User: I have a nanobody designed against a DUF7587 domain-containing protein from the Colletotrichum orbiculare species complex.

Target: MAGDRTFYRVQSDQSFTHYNEEVGFAPQGHYYMNYDHWVTKDRIEAHLNWKARPLEPSPFISVFDNLDAKRRATMLKDVRHTGVFVAEIRVSSPESESLDVGYANDKTLPVLTTMDETGVCTSAFFSTHDARRYLAVDHRVSQLSEWFTLSSIPHNMIVSKTFV

Starting nanobody: EVQLVESGGGLVQAGGSLRLSCAASGSDFSRSRLGWYRQAPGKQRVVVASINRDGSTNYSNSVKGRFTISRDNAKNTVYLQMNSLKPEDTAVYYCWLLTGSLRQYWGQGTQVTVSS

Predicted structure:
């Protein structure tokens, strides 16, 4: 379909993000989705710090916009993750929005949003490129092909899964 | 708390015009995206028109050329001018606001009925 976006989620048994075949991907945190609170340099970098033990469960879910996901999946196996798979995620007809971010909401971050059949915004995706540009996220902890969402990825967006 | 109050709905003959208004409070209106959605009986709510914070507009194909969305940031008000109304435009029209923090708010809706 014109306007659709494809992402790839790398998941393992050791991932903080929960996966359920009937529900999809759910973030570890069950906080209200307050974008002002969560979309900051420090919180994004804390999410990307693989070896840190976070004080707050992260609401972020990392995805890739290309098949660098396969390289990440291989790396997870190399460090002995189990149950590693790559999920293909199709986001239907997302719209571009501007998210107010920064210390005093003085910056804007481009995001892709989608809505359910009742008009409720269900997902917002933003890129590492934009996180580096607008929030100064450290390039050494992230990959340019990596994107983030602050919401669940429902099972109806998951087109396929490939175990590695 | 953001509140949205619609007005201007009613009964009109086909070919006629109505102007809907939606006054917003409790938000930074100038940094918000505004829109109008409608829900016909037995159908899903669908987008009619939207207007970005920079004033650029989007319309569904069914209303292009007949409807005009506009905003007045000084009055915290968004408008929908509806011309050349058709019976198919009969619906409850909802004001919609998306804040810069991606929080969504809906008005209670106003009925528009277009008689043939």
């Amino acid at each position: 379909m014109a306007g659709d976006r494809t992402f790839y989620r790398v998941q393992s048994d050791q991932s903080f993000t929960h996966y359920n075949e009937e529900v999809g991907f759910a973030p570890q945190g069950h906080y209200y989705m307050n974008y002002d609170h969560w979309v900051t340099k420090d919180r994004i970098e804390a999410h990307l710090n693989w070896k840190a033990r976070p004080l707050e469960p992260s609401p972020f879910i990392s995805v890739f916009d290309n098949l660098d996901a396969k390289r990440r999946a291989t790396m997870l196996k190399d460090v002995r993750h189990t149950g590693v798979f790559v999920a293909e995620i199709r986001v239907s007809s997302p719209e571009s929005e501007s998210l107010d971010v920064g210390y005093a909401n003085d910056k804007t971050l481009p995001v892709l949003t989608t809505m359910d059949e009742t008009g409720v915004c269900t997902s917002a995706f933003f890129s590492t490129h934009d996180a580096r540009r607008y929030l100064a996220v450290d390039h050494r902890v992230s990959q340019l092909s990596e994107w983030f969402t602050l919401s669940s990825i429902p099972h109806n967006m998951i087109v396929s899964k490939t175990f590695v | 708390e953001v509140q949205l109050v619609e007005s201007g709905g009613g009964l009109v003959q086909a070919g006629g015009s109505l102007r809907l208004s939606c006054a917003a409070s409790g938000s930074d209106f100038s940094r918000s995206r505004l829109g109008w959605y409608r829900q016909a009986p037995g159908k899903q709510r669908v987008v009619v028109a939207s207007i970005n914070r920079d004033g650029s507009t989007n319309y569904s194909n069914s209303v292009k050329g007949r409807f005009t969305i506009s905003r007045d940031n000084a009055k915290n008000t968004v408008y929908l001018q509806m011309n050349s109304l058709k019976p198919e435009d009969t619906a409850v029209y909802y004001c919609w606001l998306l804040t810069g923090s991606l929080r969504q708010y809906w008005g209670q809706g106003t009925q528009v009925t277009v008689s043939s």

How does it sit on the target?

Advisor: All structures and binding effects here are computed predictions, and none is a measurement. Numbering runs sequentially along each chain, not by an antibody scheme.

The nanobody meets an acidic stretch of target strand. Arg33 in CDR1 forms salt bridges with the target's Glu95 and Glu97, while Arg31 in CDR1 and Arg53 in CDR2 pair with its Asp100. In CDR3, Gly100 hydrogen-bonds backbone to backbone with that same aspartate, and Leu102 rests on the target's Tyr35, Leu99 and Thr113. The nanobody's Gln104 and nearby framework meet the target loop from Glu117 to Cys121.

User: Call the best design so far the incumbent, and make each variant from it. What happens with Arg53 to Gly plus Leu102 to Lys, changing the partner of target Asp100 and the residue on target Tyr35, Leu99 and Thr113?

Advisor: The pair is predicted to be deleterious, and the variant has no reliable pose. Glycine cannot make a salt bridge, and lysine brings charge to a largely nonpolar patch, so either could be responsible.

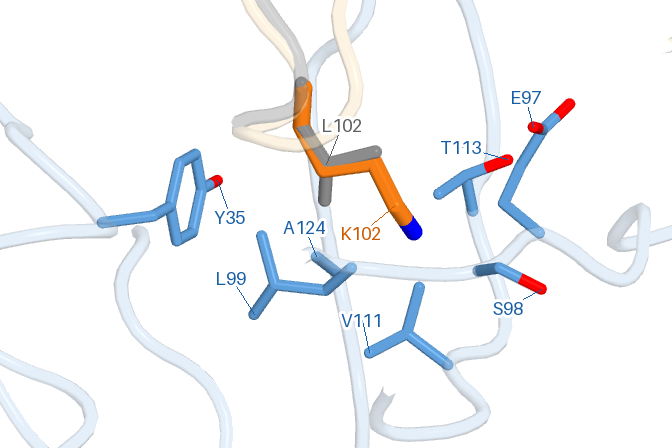
Leu102 to Lys, overlaid on the earlier pose near target Tyr35, Leu99 and Thr113, with the old side chain gray, the new one orange and target residues blue. Here and below, any dashes link polar atoms that lie close in one sampled model; some don't hold up in repeat predictions, and the text doesn't count them.

User: How about Arg33 to Gly, where the arginine bridges target Glu95 and Glu97, together with Leu102 to Glu on that same patch?

Advisor: This too is predicted to be deleterious, with no dependable placement. Removing a positive charge and adding a negative one plausibly suits this acidic surface poorly, though the effects cannot be separated.

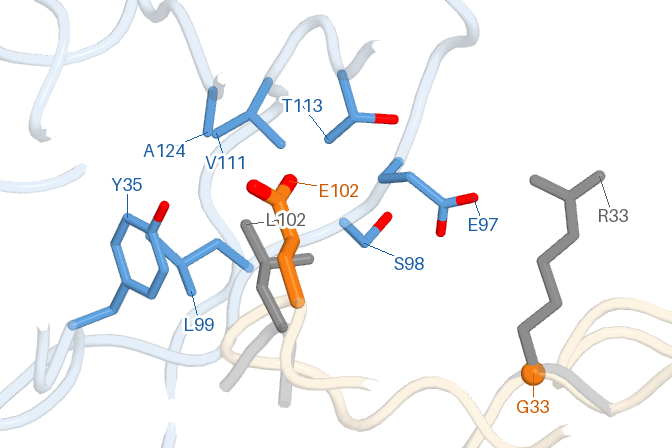
Leu102 to Glu, from the variant with Arg33 to Gly, overlaid on the earlier pose near target Tyr35, Glu97 and Leu99.

User: Arg31 pairs with target Asp100 and hydrogen-bonds to the backbone of target Asn105. What does Arg31 to Tyr do?

Advisor: On its own, it is predicted to be deleterious. The pose becomes uncertain, but a likely reason is that neutral tyrosine cannot replace the charge pairing with the aspartate.

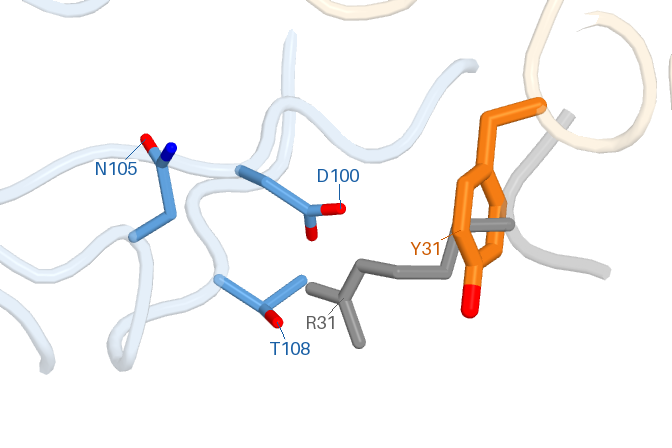
Arg31 to Tyr, with target Asp100, Asn105 and Thr108.

User: Ser101 in CDR3 only grazes target Tyr35, Asp36 and Leu99. What about Ser101 to Arg, with Leu102 to Glu next door?

Advisor: The prediction is deleterious, and no clear binding arrangement emerges. Because the leucine's nonpolar contact is given up at the same time, this says little about the arginine itself.

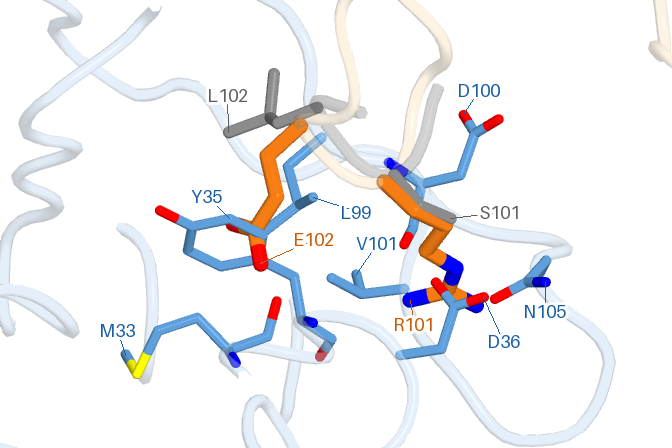
Leu102 to Glu and Ser101 to Arg, overlaid on the earlier pose near target Tyr35, Asp36 and Leu99.

User: And Leu102 to Asn alone, at the contact with target Tyr35, Leu99 and Thr113?

Advisor: That is predicted to be deleterious, again without a trustworthy pose. Asparagine is close to leucine in size and uncharged, which suggests that the patch needs a hydrophobic partner.

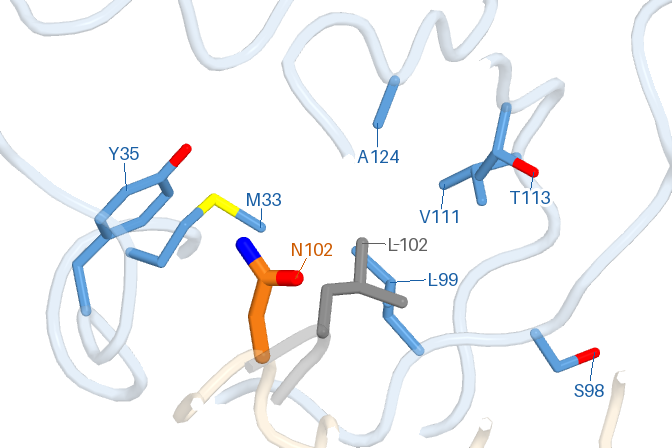
Leu102 to Asn, with target Tyr35, Leu99 and Thr113.

User: What of Arg103 to Asp plus Gln104 to Leu? Arg103 has no lasting contact, while Gln104 lies against target Val120 and Cys121 and hydrogen-bonds to the latter's backbone.

Advisor: Together they are predicted to be deleterious, and the modelled placement is unreliable. Leucine has no hydrogen-bonding side chain, and aspartate reverses a charge near an acidic target. Either might matter.

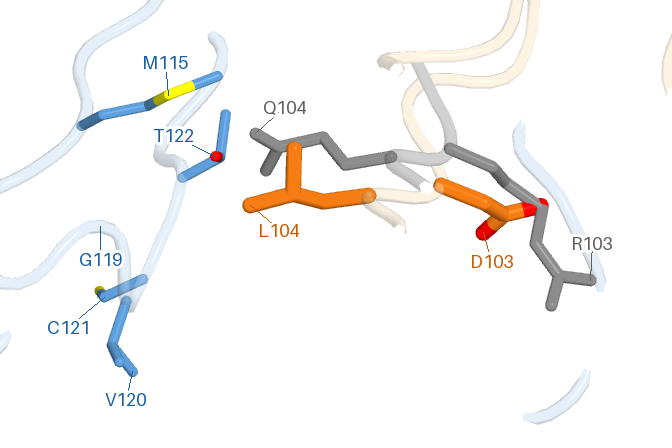
Gln104 to Leu and Arg103 to Asp, with target Gly119, Val120 and Cys121.

User: Leu98 in CDR3 leans on target Glu97. How does Leu98 to Arg fare?

Advisor: It is predicted to be beneficial, and this variant becomes the incumbent. Arg98 still lies along the target's Glu97, now forms a salt bridge with it, and reaches target Met115. Keeping the packing while answering the charge probably explains the gain. Meanwhile the nanobody's Gln104 stops resting on target Val120 and Cys121 and gains a hydrogen bond to the backbone of target Gly119.

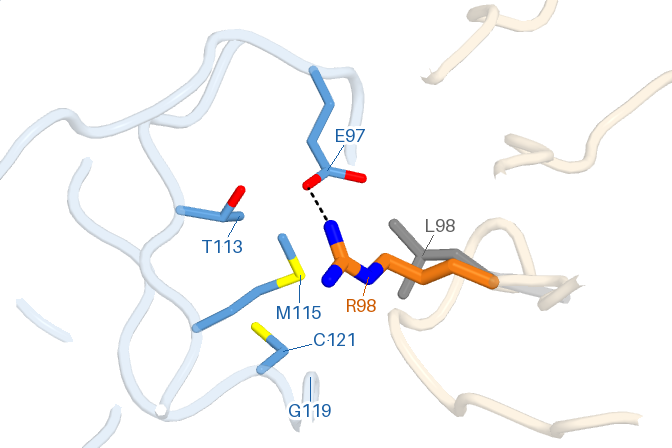
Leu98 to Arg, with target Glu97 and Met115.

User: With Arg98 in place, what about Arg31 to Lys plus Arg103 to Tyr? The former residue contacts target Asp100 and Asn105, and the latter just brushes target Met33.

Advisor: The combination is predicted to be strongly deleterious, with no settled pose. Lysine keeps the charge but lacks arginine's broad hydrogen-bonding tip. That may matter, although the tyrosine could equally be the cause.

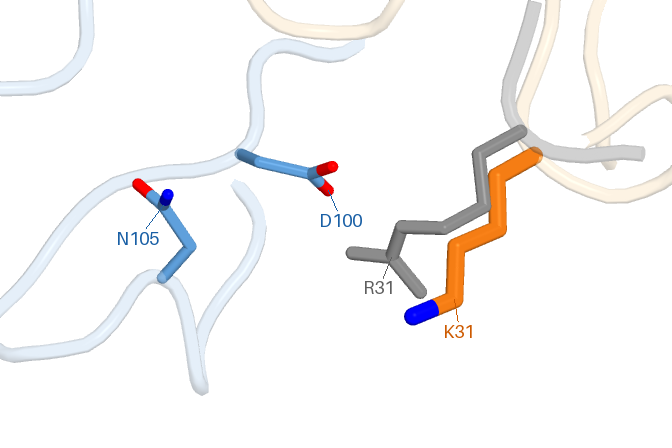
Arg31 to Lys, with target Asp100 and Asn105.

User: Take Arg53 to Leu with Leu102 to Arg. Arg53 pairs with target Asp100, and Leu102 now touches target Glu97 as well as Tyr35, Leu99 and Thr113.

Advisor: A strongly deleterious effect is predicted, and the nanobody cannot be placed with confidence. The swap puts a hydrocarbon by an acid and a charge on the nonpolar patch. Net charge is unchanged, so where the arginines sit seems to matter.

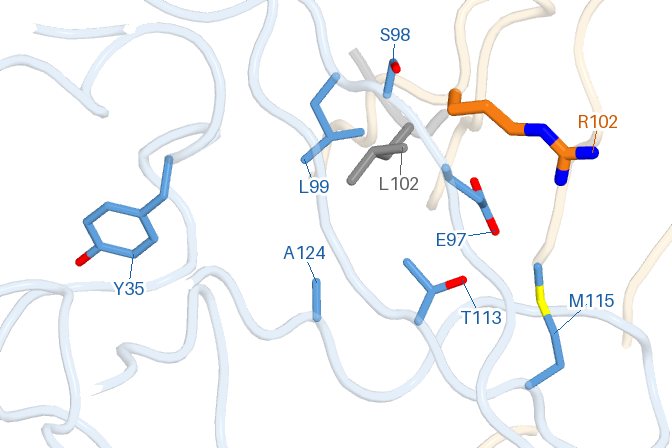
Leu102 to Arg, with target Tyr35, Glu97, Leu99 and Thr113.

User: What about Ser101 to Arg with Gln104 to Tyr? The serine skims target Tyr35 and Leu99, and the glutamine hydrogen-bonds to the backbone of target Gly119.

Advisor: This variant is predicted to be beneficial and takes over as the incumbent. Arg101 forms a salt bridge with target Asp36, lies against it and Asp100, and hydrogen-bonds to the target's Asn105 and Gly102 backbone. Tyr104 covers target Val120 and Cys121 and hydrogen-bonds to the backbone at Gly119 and Cys121. The nanobody's Arg98 loses touch with target Met115.

Both mutations add plausible contacts, so neither gets sole credit. The earlier loss with Arg101 may well have come from the accompanying Glu102.

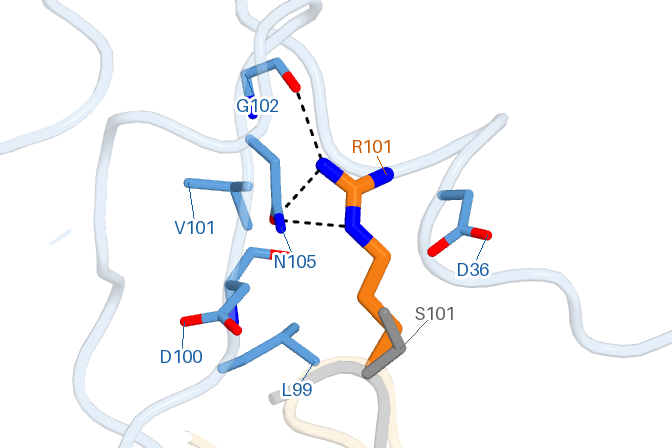
Ser101 to Arg, with target Asp36, Asp100, Gly102 and Asn105.

User: In this incumbent, Asn52 in CDR2 lightly touches target Glu95 and Glu97, and Arg103 has a salt bridge to target Asp36. What do Asn52 to Ser and Arg103 to Thr do?

Advisor: They are predicted to be strongly deleterious as a pair. Neither new residue keeps a stable contact with the target. The lost salt bridge is one candidate explanation, and the shorter reach of serine is another.

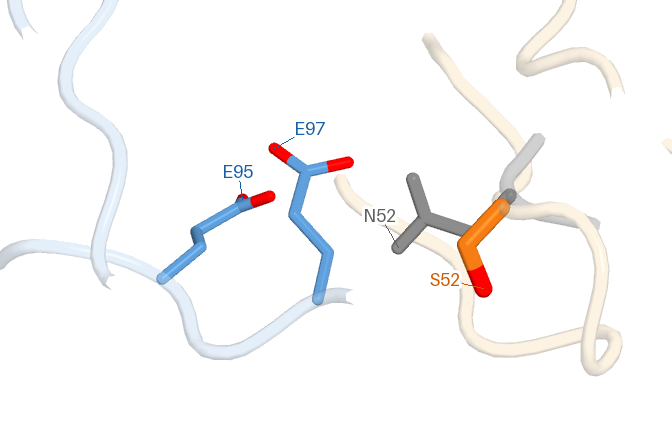
Asn52 to Ser, with target Glu95 and Glu97.

User: Suppose Asn52 to Ser, beside those glutamates, comes instead with Asp28 to Asn, at a CDR1 position with no persistent target contact?

Advisor: Here the prediction is also strongly deleterious, and the pose is unresolved. The old contacts do not explain so large a drop. Ser52 is common to both variants, which casts suspicion on it without isolating it.

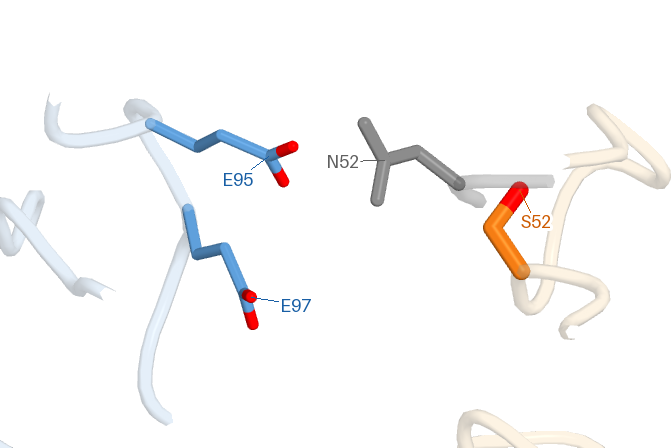
Asn52 to Ser, with target Glu95 and Glu97.

User: How about Trp96 to Ser plus Thr99 to Asp in CDR3? The tryptophan now only grazes target Gly119, and the threonine makes no regular contact.

Advisor: The pair is predicted to be beneficial, giving a new incumbent. Neither new residue holds on to the target, but contacts shift elsewhere. Framework Tyr37 settles against target Gly119 and Val120 and hydrogen-bonds to the Gly119 backbone. The nanobody loses Arg45's packing against target Thr118, Val47's backbone bond to target Glu117, and Tyr104's bond to target Gly119.

Removing the bulky tryptophan may let this target loop approach the framework differently, but a contribution from Asp99 cannot be excluded.

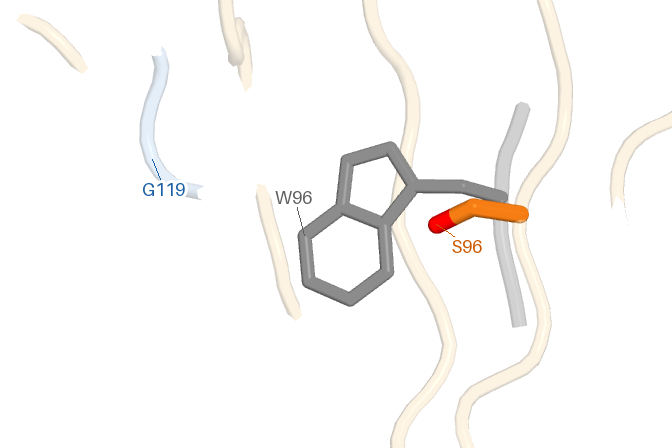
Trp96 to Ser, with target Gly119.

User: What if Arg103 to Tyr is combined with Tyr104 to Arg? Arg103 now just brushes target Met33, while Tyr104 covers target Val120 and Cys121 and bonds to the Cys121 backbone.

Advisor: Exchanging them is predicted to be strongly deleterious, leaving no credible pose. Arginine may fit that uncharged loop less well than an aromatic ring does, though the change at position 103 could also contribute.

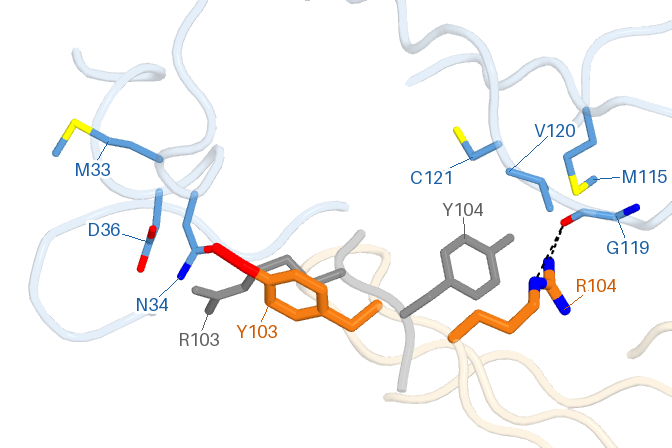
Tyr104 to Arg and Arg103 to Tyr, with target Met33, Val120 and Cys121.

User: And Arg101 to Gln with Arg103 to Asp? Arg101 pairs with target Asp36 and bonds to the backbone of target Gly102, and Arg103 is at the edge of target Met33.

Advisor: That variant is predicted to be strongly deleterious. Gln101 still touches target Asp36 and hydrogen-bonds to target Asn105, but the salt bridge and backbone bond are gone. Asp103 makes no sustained contact, and the nanobody's Leu102 slips off target Thr113. CDR3 has probably lost positive charge it needs near the target's acids.

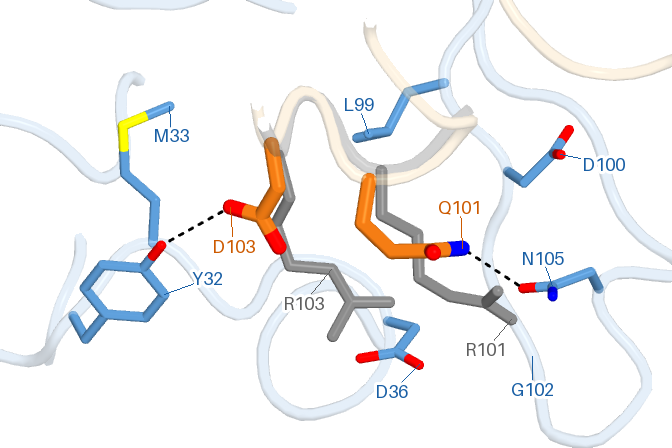
Arg101 to Gln and Arg103 to Asp, with target Met33, Asp36, Gly102 and Asn105.

User: Arg98 pairs with target Glu97 and now rests on target Cys121. What does Arg98 to Thr do?

Advisor: This single mutation is predicted to be strongly deleterious, and the placement becomes doubtful. Threonine is short and neutral. Since arginine also outperforms leucine here, the position appears to favor a long, positive side chain.

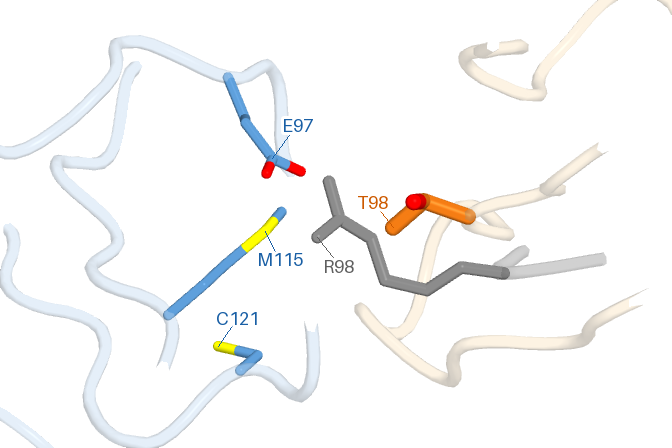
Arg98 to Thr, with target Glu97, Met115 and Cys121.

User: What about Arg31 to His with Leu102 to Ala, at the salt bridge to target Asp100 and the contact with target Tyr35, Leu99 and Thr113?

Advisor: The predicted effect is strongly deleterious. His31 touches and hydrogen-bonds to target Asp100 but forms no salt bridge. Ala102 reaches only target Tyr35, and framework Trp106 loses contact with target Val120. Both replacements look like weaker versions of the original interactions, and their shares cannot be separated.

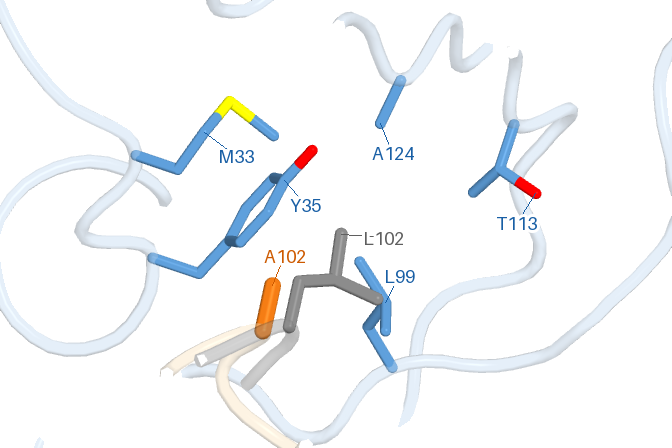
Leu102 to Ala, with target Tyr35, Leu99 and Thr113.

User: Which design is best overall?

Advisor: It is the incumbent carrying Trp96 to Ser, Leu98 to Arg, Thr99 to Asp, Ser101 to Arg and Gln104 to Tyr. It is predicted to be far better than the starting design, with moderate confidence in its modelled interface.

Final nanobody: EVQLVESGGGLVQAGGSLRLSCAASGSDFSRSRLGWYRQAPGKQRVVVASINRDGSTNYSNSVKGRFTISRDNAKNTVYLQMNSLKPEDTAVYYCSLRDGRLRYYWGQGTQVTVSS

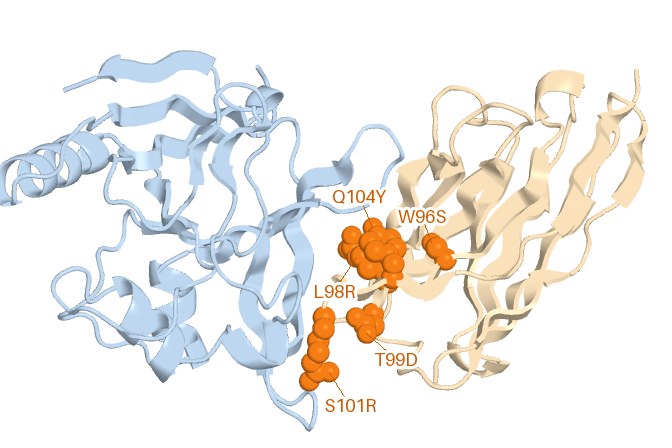
The whole final complex, with the target pale blue, the nanobody pale orange and the side chains that differ from the start as orange spheres.

User: So what does this target want from a binder?

Advisor: The predictions favor arginines placed against its acids: nanobody positions 31 and 53 at target Asp100, 33 at Glu95 and Glu97, 98 at Glu97, and 101 at Asp36. Single mutations support this at 31 and 98, while the rest is inferred from paired mutations and contacts.

They also favor a bulky hydrophobic residue, leucine, at nanobody position 102, over target Tyr35, Leu99 and Thr113, with the nearby Gly100 making its backbone bond to target Asp100. The target loop from Thr118 to Cys121 appears to suit side chains that both pack and hydrogen-bond, such as the nanobody's Tyr104 and Tyr37, perhaps helped by a small residue at 96.

The predictions argue against polar, charged or very small residues at 102, and against replacing the salt-bridging arginines. Asn52 and Arg103 also seem best kept despite their light contacts, since every variant that changes either fares worse, although neither is changed alone.